# Side-chain preferences at a nanobody interface with a bacterial DUF1828 protein

The surface covered by the binder consisted mainly of β-strands, where aliphatic and tyrosine side chains lay among polar and acidic ones, together with several adjoining loops. It belonged to a bacterial DUF1828 domain-containing protein, and the binder was a nanobody (VHH). All structures and effects on binding were computed, and none was measured.

Target sequence: MNYSELNEDGILIVLLKISDDQYLLWQSSTLEVDNSEVYFEFNDQLSGGYNNIKEITLMRDGIHLVMKNNCLEHFYFDKKFDDYSALASGLKKIYKNNLKNLDILDL

Starting nanobody: EVQLVESGGGLVQPGGSLTLSCAASGSIGIIFFMAWYRQAPGKKRELVAEIFGSLVTKYMDSVKGRFTISRDNAKNSVYLQMNSLRAEDTAVYYCAAVIRDDNGKLVLHWGQGTLVTVSS

Backbone model:
């Protein structure tokens, strides 16, 4: 399980790889200061879309999503996952113009 | 290791069409993001079009309805179909890709650029 971030040339990407078959990827453009579009996909590029998350909650043990279609998705971290702070910071950057959609709970 | 090679640029009259191609080669991992950028002399580099996978696209406003981005995952290639070209489309066009390397790191790659000139 690992965290990766790219933030250069107006491209911000956050990738959380959970296993060989599971990953979460967010992307936003930082070229426009007020850009509120967030691309998100999980496990399969067919799952991808812009602004397709209604609510996202980050907790110490995982991530919980309410998708715009009201499906619920849950992803649990390994006990050895040590990139929580980096992930929290990365998600704050991704959702800087949509902070009402992001909850970070220190639970 | 990874190389992006653009082709298809050239001189075209206003109202004409061009297709740009970009092929990724080398030790290619998973390609998450491909895009076309452009830079005209004295202007900032700007995003023209982007594609995730083969399905999700986004375009800058001034090219919507005229340009179409597409991707062939089997060939690790991205294309930009440019129709109804205008003088303001004159620029060097750059291919960009974000690829996960062997160490699991996201790396941004740029092509060398291909010149598009729209002139009478």
């Amino acid at each position: 399980m690992n965290y990766s971030e790219l933030n250069e040339d107006g491209i911000l990407i956050v990738l959380l790889k959970i296993s060989d078959d599971q990953y979460l990827l967010w992307q936003s453009s930082t070229l426009e200061v007020d850009n509120s579009e967030v691309y998100f996909e999980f496990n399969d590029q067919l799952s991808g879309g812009y602004n397709n998350i209604k609510e996202i909650t980050l907790m110490r043990d995982g991530i919980h999503l309410v998708m715009k279609n009201n499906c619920l998705e849950h992803f649990y971290f390994d006990k050895k996952f040590d990139d929580y702070s980096a992930l929290a910071s990365g998600l704050k950057k991704i959702y800087k113009n949509n902070l009402k959609n992001l909850d970070i709970l220190d639970l | 290791e990874v190389q992006l090679v653009e082709s298809g640029g050239g001189l075209v009259q206003p109202g004409g069409s061009l297709t740009l191609s970009c092929a990724a080669s080398g030790s290619i991992g998973i390609i998450f993001f491909m895009a076309w950028y452009r830079q005209a002399p004295g202007k900032k580099r700007e995003l023209v079009a982007e594609i995730f996978g083969s399905l999700v696209t986004k375009y800058m406003d001034s090219v919507k309805g005229r340009f179409t981005i597409s991707r062939d995952n089997a060939k690790n290639s991205v294309y930009l179909q440019m129709n109804s070209l205008r003088a303001e489309d004159t620029a060097v066009y750059y291919c960009a890709a974000v690829i996960r390397d062997d160490n699991g790191k996201l790396v941004l790659h740029w092509g060398q650029g291909t010149l598009v000139t729209v002139s009478s």

Residues were numbered sequentially along each chain, without an antibody numbering scheme. Every edit was made in the binder, and each design was built from, and compared with, the best design so far.

## CDR3 and CDR1 against the target's strands

The first design carried L108M in CDR3, where the leucine had rested against target Leu6, Glu8, Asp9 and Ile11. The modelled interface improved greatly, and the edit was carried forward. Met108 kept only the contacts with Leu6 and Asp9, but the binder's framework gained others: Tyr37 hydrogen-bonded to the backbone of target Asp9, and Leu47 reached target Leu31. CDR2 meanwhile lost some contacts with target Tyr50 and Leu46. The flexible, unbranched methionine may have let the nanobody settle differently while keeping this spot nonpolar.

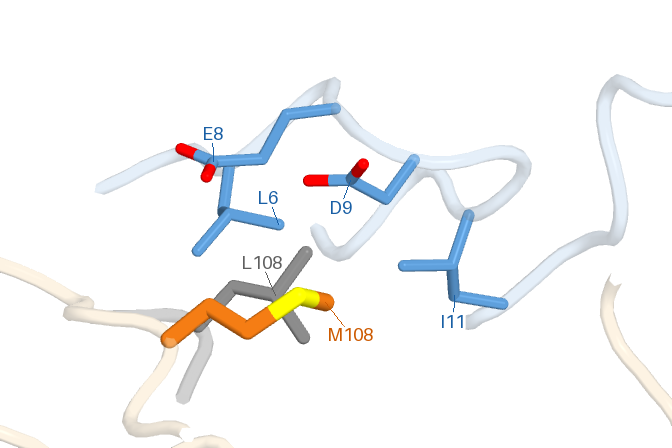
The L108M site, with the old side chain in gray, the new one in orange, and target Leu6, Glu8, Asp9 and Ile11 in blue. The close-ups each come from a single predicted structure, whose polar contacts are dashed; the text goes by what most predictions agree on, which may be fewer bonds.

In CDR1, I31Y replaced an isoleucine whose backbone was hydrogen-bonded to target Gln45. This design came out behind in the prediction, and Ile31 stayed. Tyr31 made the same backbone bond and its ring added no contact, so the contacts did not explain the loss.

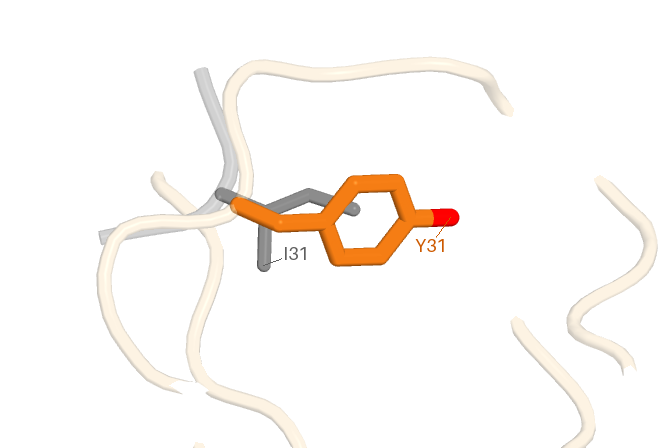
The I31Y site, with no target residue near enough to be drawn.

F33K put a lysine in place of the CDR1 phenylalanine that lay against target Ile11 and Ile13. It was predicted to impair binding severely and was dropped. No reliable bound arrangement emerged, plausibly because a charged group was a poor partner for the two isoleucines.

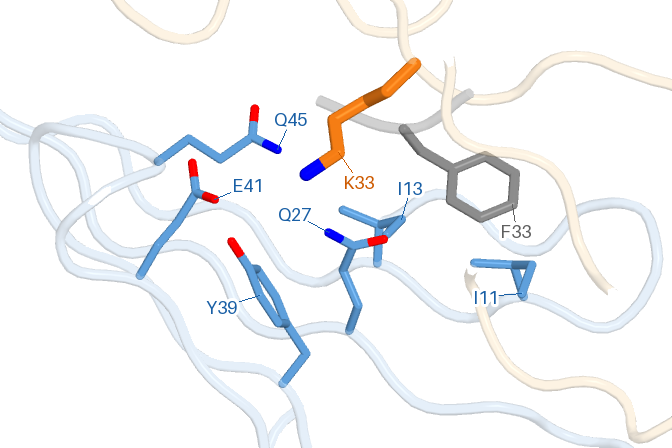
F33K, shown with target Ile11, Ile13, Gln27 and Tyr39.

Binder Val98, which touched target Leu6 and Ile13 from CDR3, was enlarged by V98W. The modelled interface deteriorated sharply, and the valine was retained. The nanobody could not be placed with confidence. Although tryptophan is hydrophobic, its double ring probably needed more room than the site offered.

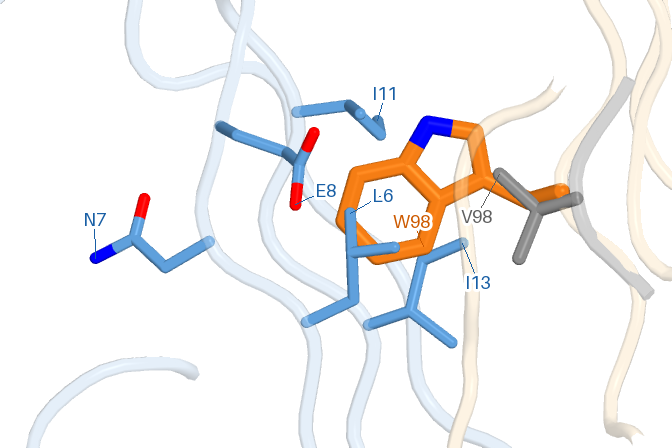
V98W laid onto the earlier design's pose, near target Leu6, Ile11 and Ile13.

M108H exchanged the methionine beside target Leu6 and Asp9 for histidine. The design fell far behind in the prediction and was set aside. Its binding geometry was uncertain, but a rigid, polar ring was presumably unable to follow the surface as methionine had.

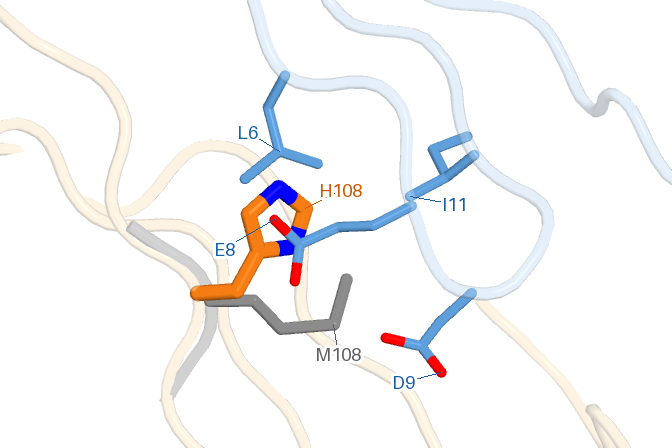
M108H superimposed on the earlier pose, with target Leu6, Glu8, Asp9 and Ile11.

Leu106 of CDR3 spanned target Ser4, Glu5, Leu6, Ile13 and Leu15, and L106W placed a tryptophan there. This was predicted to diminish binding greatly, so the leucine remained. The lack of a dependable complex suggested that a position with such close neighbours could not accommodate the extra bulk.

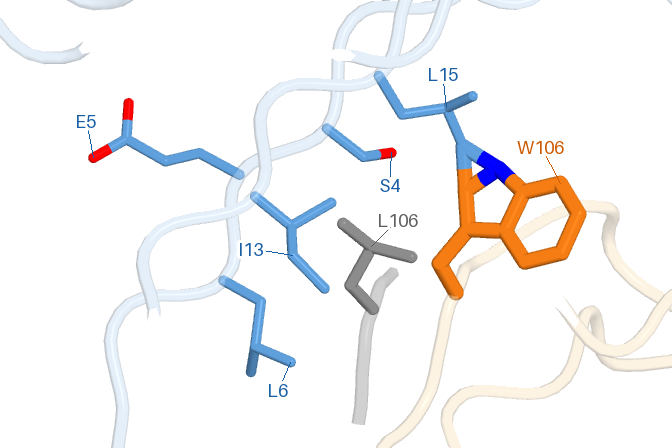
L106W among target Ser4, Glu5, Leu6, Ile13 and Leu15.

The next design combined L106N, at the same leucine, with V107D, at a valine that only grazed target Leu6. The modelled interface deteriorated badly, and neither edit was kept. No clear binding mode was found. Losing the leucine's nonpolar contacts was a likely cause, although the added negative charge near an acidic stretch of the target could also have contributed.

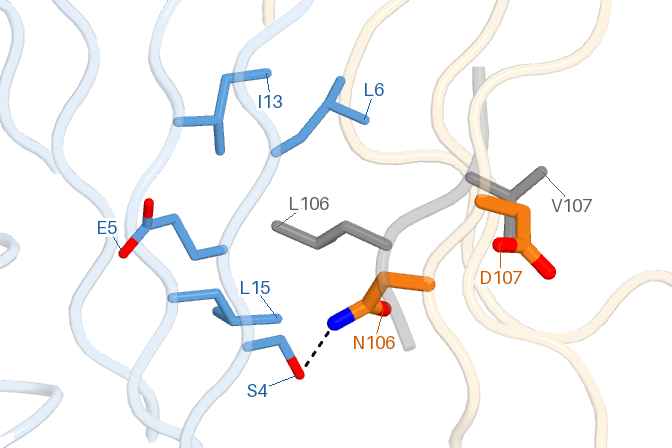
L106N and V107D, with target Ser4, Glu5, Leu6, Ile13 and Leu15.

## CDR2 and the nonpolar contacts of the other loops

F33M and V56T were made together. Binder Phe33 had covered target Ile11 and Ile13, while Val56 in CDR2 had leaned on target Tyr39 and Tyr50. Predicted binding was essentially unchanged, and the best design so far still carried L108M alone. Met33 touched only Ile11, and Thr56, similar in shape to valine, kept both tyrosines. Among other shifts, binder Glu50 regained a hydrogen bond to target Tyr50, while binder Phe52 lost contact with that ring. Gains and losses may have cancelled.

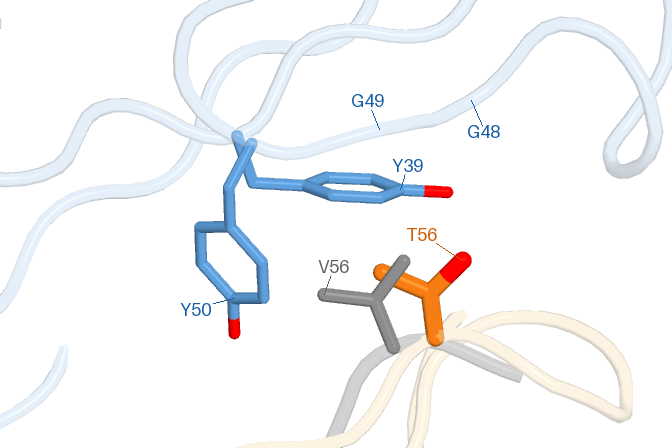
V56T beside target Tyr39, Gly48, Gly49 and Tyr50.

With L106Y, tyrosine replaced the leucine that lay across target Ser4 to Leu6, Ile13 and Leu15. The prediction put this design far behind, and it was discarded. It gave no trustworthy pose. Together with the tryptophan result, this suggested that large aromatic rings fitted the site poorly.

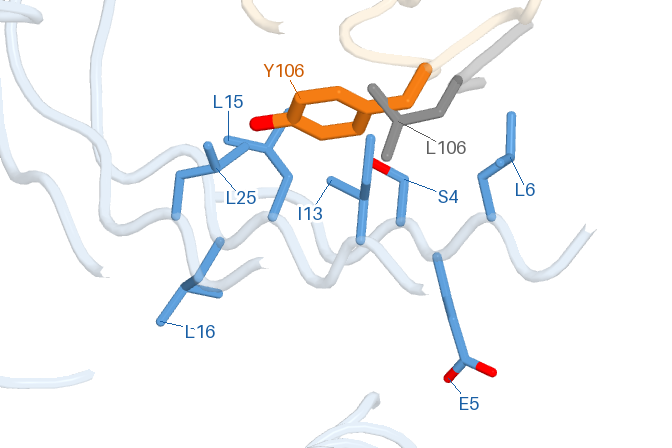
L106Y overlaid on the earlier pose, with target Ser4, Leu6, Ile13, Leu15 and Leu25.

Two CDR2 edits followed, G53N and V56F. The glycine's backbone had hydrogen-bonded to target Tyr39, and the valine had touched target Tyr39 and Tyr50. The pair was predicted to impair binding strongly and was not retained. The complex could not be modelled with confidence. Phenylalanine may have crowded the tyrosines, or asparagine may have disturbed the loop, but the two effects could not be separated.

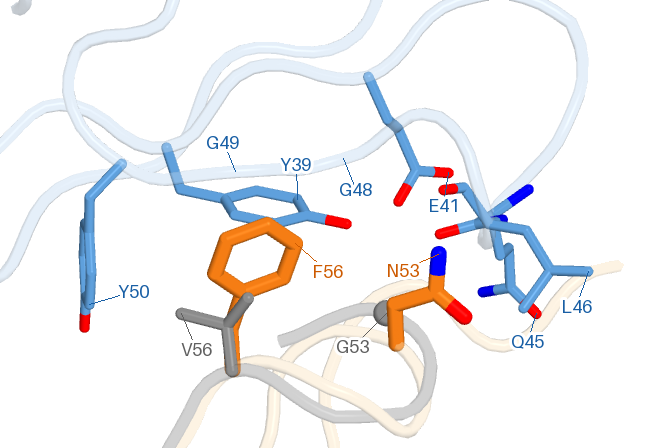
G53N and V56F laid onto the earlier pose, near target Tyr39, Glu41, Gln45 and Tyr50.

G53I changed the same glycine next to target Tyr39, and was paired with M108R at the methionine touching target Leu6 and Asp9. A large deterioration of the modelled interface followed, and both edits were dropped. With no reliable pose to inspect, either the branched side chain in CDR2 or the charge in CDR3 could have been responsible.

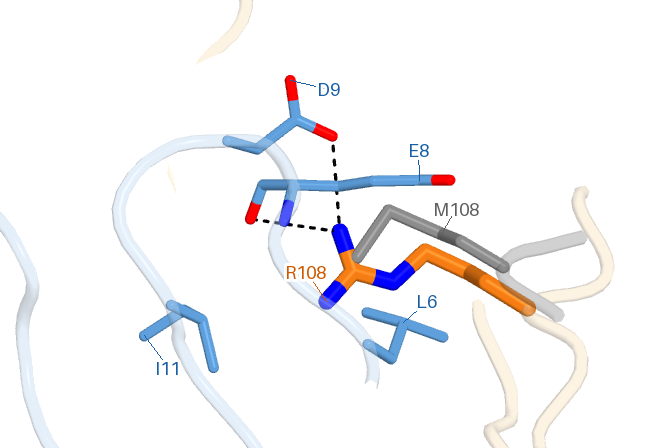
M108R from the paired design, with target Leu6, Glu8, Asp9 and Ile11.

M108R was then made alone, again replacing the methionine against target Leu6 and Asp9. It too came out far behind in the prediction, leaving Met108 in place. The binder found no well-defined position, so this edit was enough to account for the preceding loss, and the effect of G53I remained unknown. Although target Glu8 and Asp9 offered opposite charges nearby, nonpolar contact around Leu6 apparently mattered more.

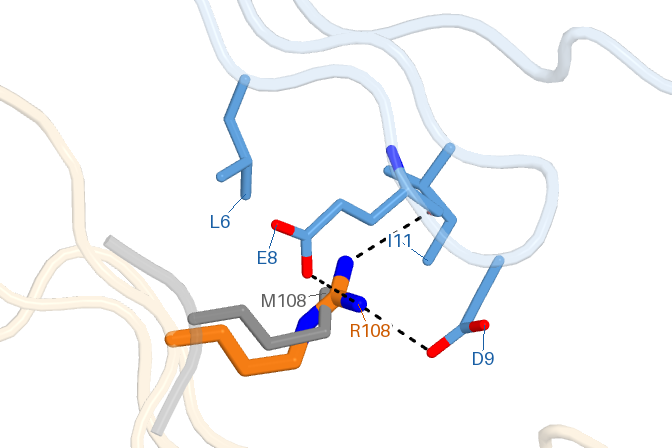
M108R alone, with target Leu6, Glu8, Asp9 and Ile11.

## The CDR1 aromatics and the loops on either side

F32Y added a hydroxyl to the binder ring resting on target Leu15, Tyr23 and Leu25, at a residue whose backbone bonded to target Gln27. It was accompanied by M108Q, at the methionine next to target Leu6 and Asp9. Together they were predicted to diminish binding sharply, and the design was rejected. No convincing complex resulted. A penalty for polar glutamine would have matched the histidine and arginine results at position 108, but this design did not isolate it.

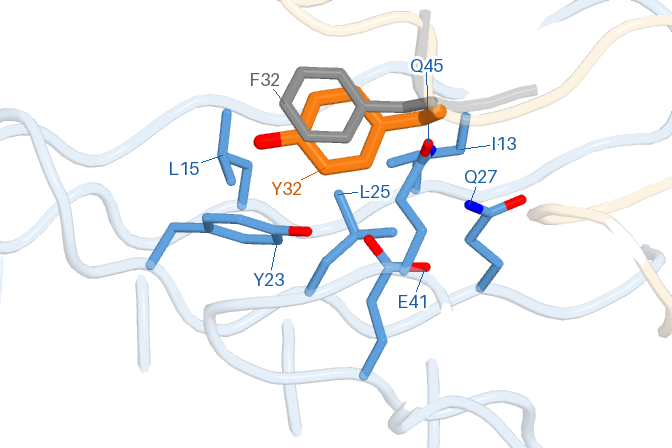
F32Y placed on the earlier pose, with target Leu15, Tyr23, Leu25 and Gln27.

F33R substituted arginine for the phenylalanine over target Ile11 and Ile13. The modelled interface deteriorated severely, and Phe33 was kept. As with lysine, the binding mode was unresolved, which strengthened the inference that this nonpolar patch disfavored a positive charge.

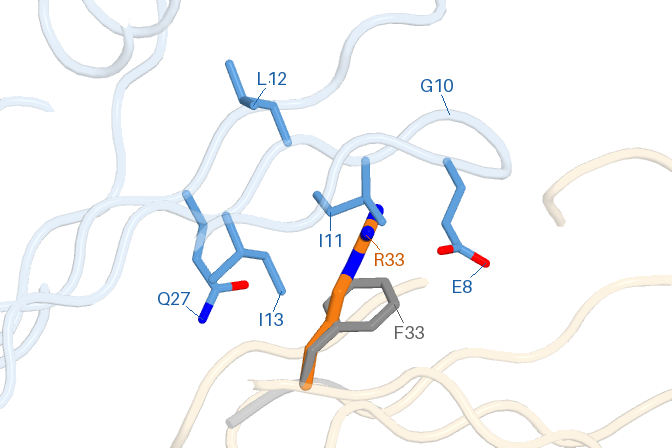
F33R superimposed on the earlier pose, near target Glu8, Ile11, Ile13 and Gln27.

Another design joined F32L, at the ring contacting target Leu15, Tyr23 and Leu25, with G104Q, at a CDR3 glycine whose backbone bonded to target Ser4. It finished far behind in the prediction and went no further. The nanobody's placement was again uncertain. Leucine may have covered the patch less fully than a ring, or CDR3 may have needed the backbone freedom of glycine.

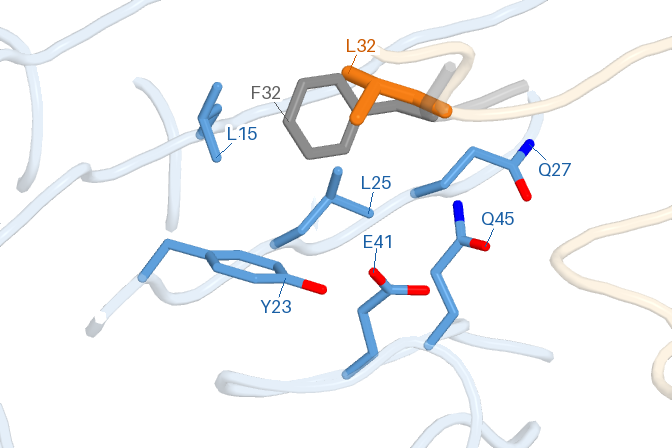
F32L facing target Leu15, Tyr23, Leu25 and Gln27.

G53R introduced arginine at the CDR2 glycine that had bonded to target Tyr39 through its backbone. The edit was predicted to boost binding greatly, and it joined L108M in the best design so far. Arg53 hydrogen-bonded to target Tyr23 and lay against target Asp44. Binder Ser54 now bonded to target Tyr39, binder Glu50 bonded to target Tyr50, and binder Phe52 reached target Leu25, while the contacts of binder Ile31 and Leu47 were lost. A long, positive side chain probably suited this site because it could reach an acidic loop. The earlier losses in pairs containing G53N or G53I therefore did not reflect a strict need for glycine.

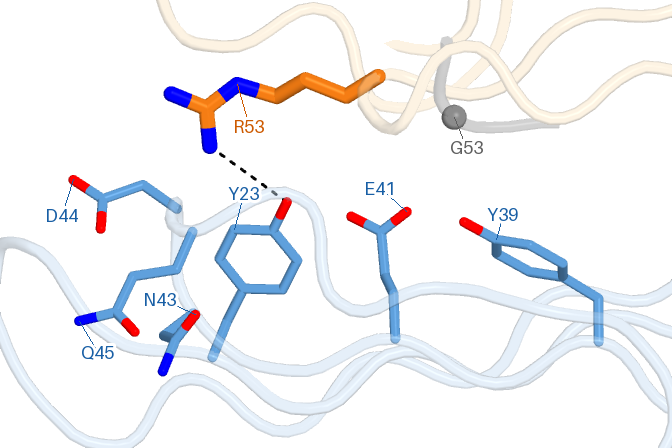
G53R with target Tyr23, Tyr39, Glu41, Asn43 and Asp44.

R53K swapped that arginine, with its contacts to target Tyr23 and Asp44, for lysine. The two designs were about level in the prediction, and Arg53 was retained. Lys53 gave up the Tyr23 hydrogen bond but formed a salt bridge with Asp44, suggesting that reach and positive charge mattered more than the particular bond.

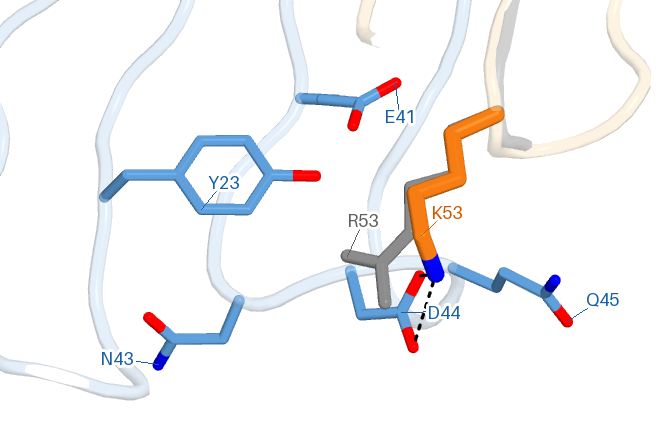
R53K near target Tyr23, Glu41, Asn43 and Asp44.

F33Y added a hydroxyl to the binder phenylalanine lying on target Ile11 and Ile13. Predicted binding barely moved, so the edit was not adopted. Tyr33 touched both isoleucines, although binder Phe52 lost contact with target Tyr50 and binder Arg53 lost its bond to target Tyr23. The ring apparently preserved the nonpolar contact that this position needed.

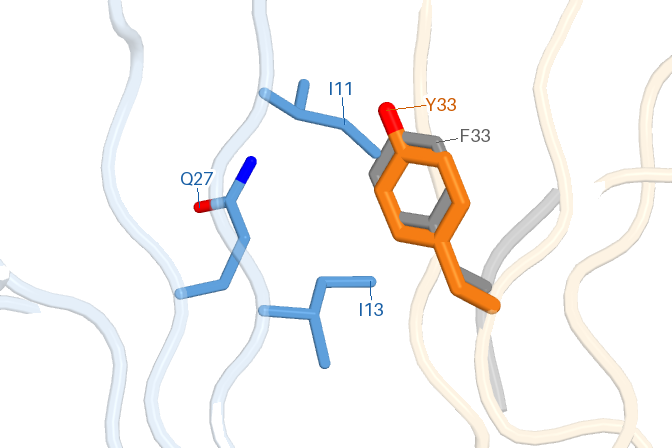
F33Y against target Ile11, Ile13 and Gln27.

F32Y was next combined with R100L. Binder Phe32 had rested on target Leu15, Tyr23 and Leu25, while Arg100 in CDR3 had hydrogen-bonded to target Asn2 and lain against the similarly charged target Lys17. The modelled interface improved, and both edits were kept. Tyr32 held the same partners, and Leu100 touched target Leu15. The backbone bond of binder Gly104 moved from target Ser4 to Asn2, and the backbone of binder Leu106 took up Ser4. Trading charge repulsion for a nonpolar contact was a plausible explanation, though neither edit was tested alone. The acceptance of Tyr32 here also pointed to M108Q as the likelier cause of the earlier paired loss.

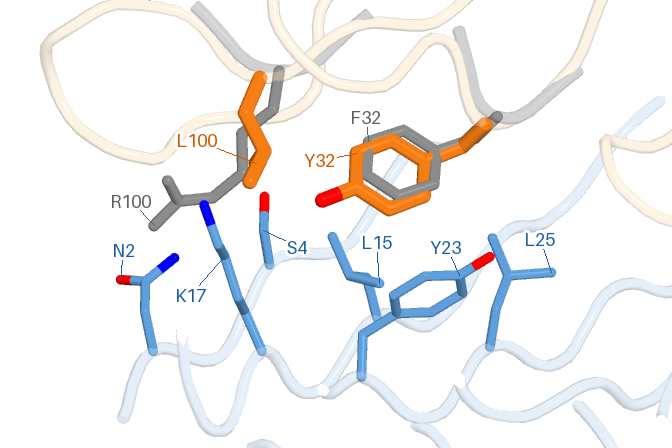
F32Y and R100L, with target Asn2, Ser4, Leu15, Lys17, Tyr23 and Leu25.

## The whole interface

The best design overall carried F32Y, G53R, R100L and L108M. It came out far ahead of the starting nanobody in the prediction, and its interface was modelled with confidence.

Final nanobody: EVQLVESGGGLVQPGGSLTLSCAASGSIGIIYFMAWYRQAPGKKRELVAEIFRSLVTKYMDSVKGRFTISRDNAKNSVYLQMNSLRAEDTAVYYCAAVILDDNGKLVMHWGQGTLVTVSS

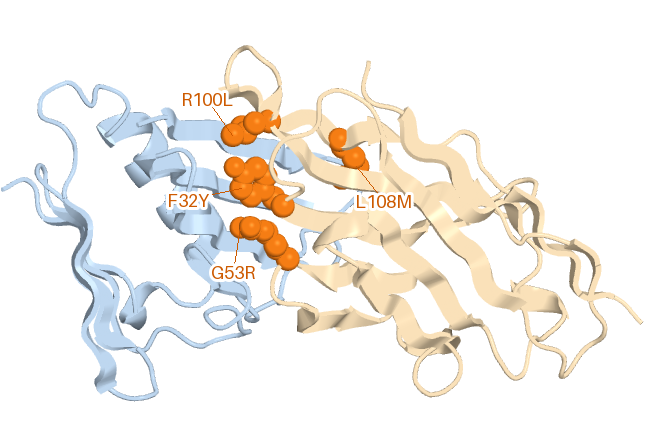
The final complex, with the target in pale blue, the binder in pale orange, and the side chains that differ from the start as orange spheres.

The predictions favored closely fitted nonpolar side chains over target Leu6, Ile11, Ile13, Leu15 and Leu25. In CDR3 these were a small valine at 98, leucine at 106 and a flexible methionine at 108, and the best design also had leucine in place of arginine at 100, near target Lys17. In CDR1, position 32 accommodated phenylalanine or tyrosine, as did position 33, which also tolerated methionine in a paired design.

In CDR2, the predictions favored arginine or lysine at 53, directed toward the loop containing target Asn43 and Asp44, and a compact valine or threonine at 56 against target Tyr39 and Tyr50. Binder Glu50, Phe52 and Ser54 also engaged those tyrosines, binder Lys58 formed a salt bridge with target Glu37, and framework Tyr37, Arg45 and Trp110 met target Asp9, although none of these positions was varied.

The clearest features to avoid, according to the predictions, were large rings at binder positions 98 and 106, positive charge at 33, histidine or arginine at 108 and, less severely, tyrosine at 31. Added positive charge was favored where it reached an acidic loop, and disfavored where it displaced a nonpolar contact with the strands.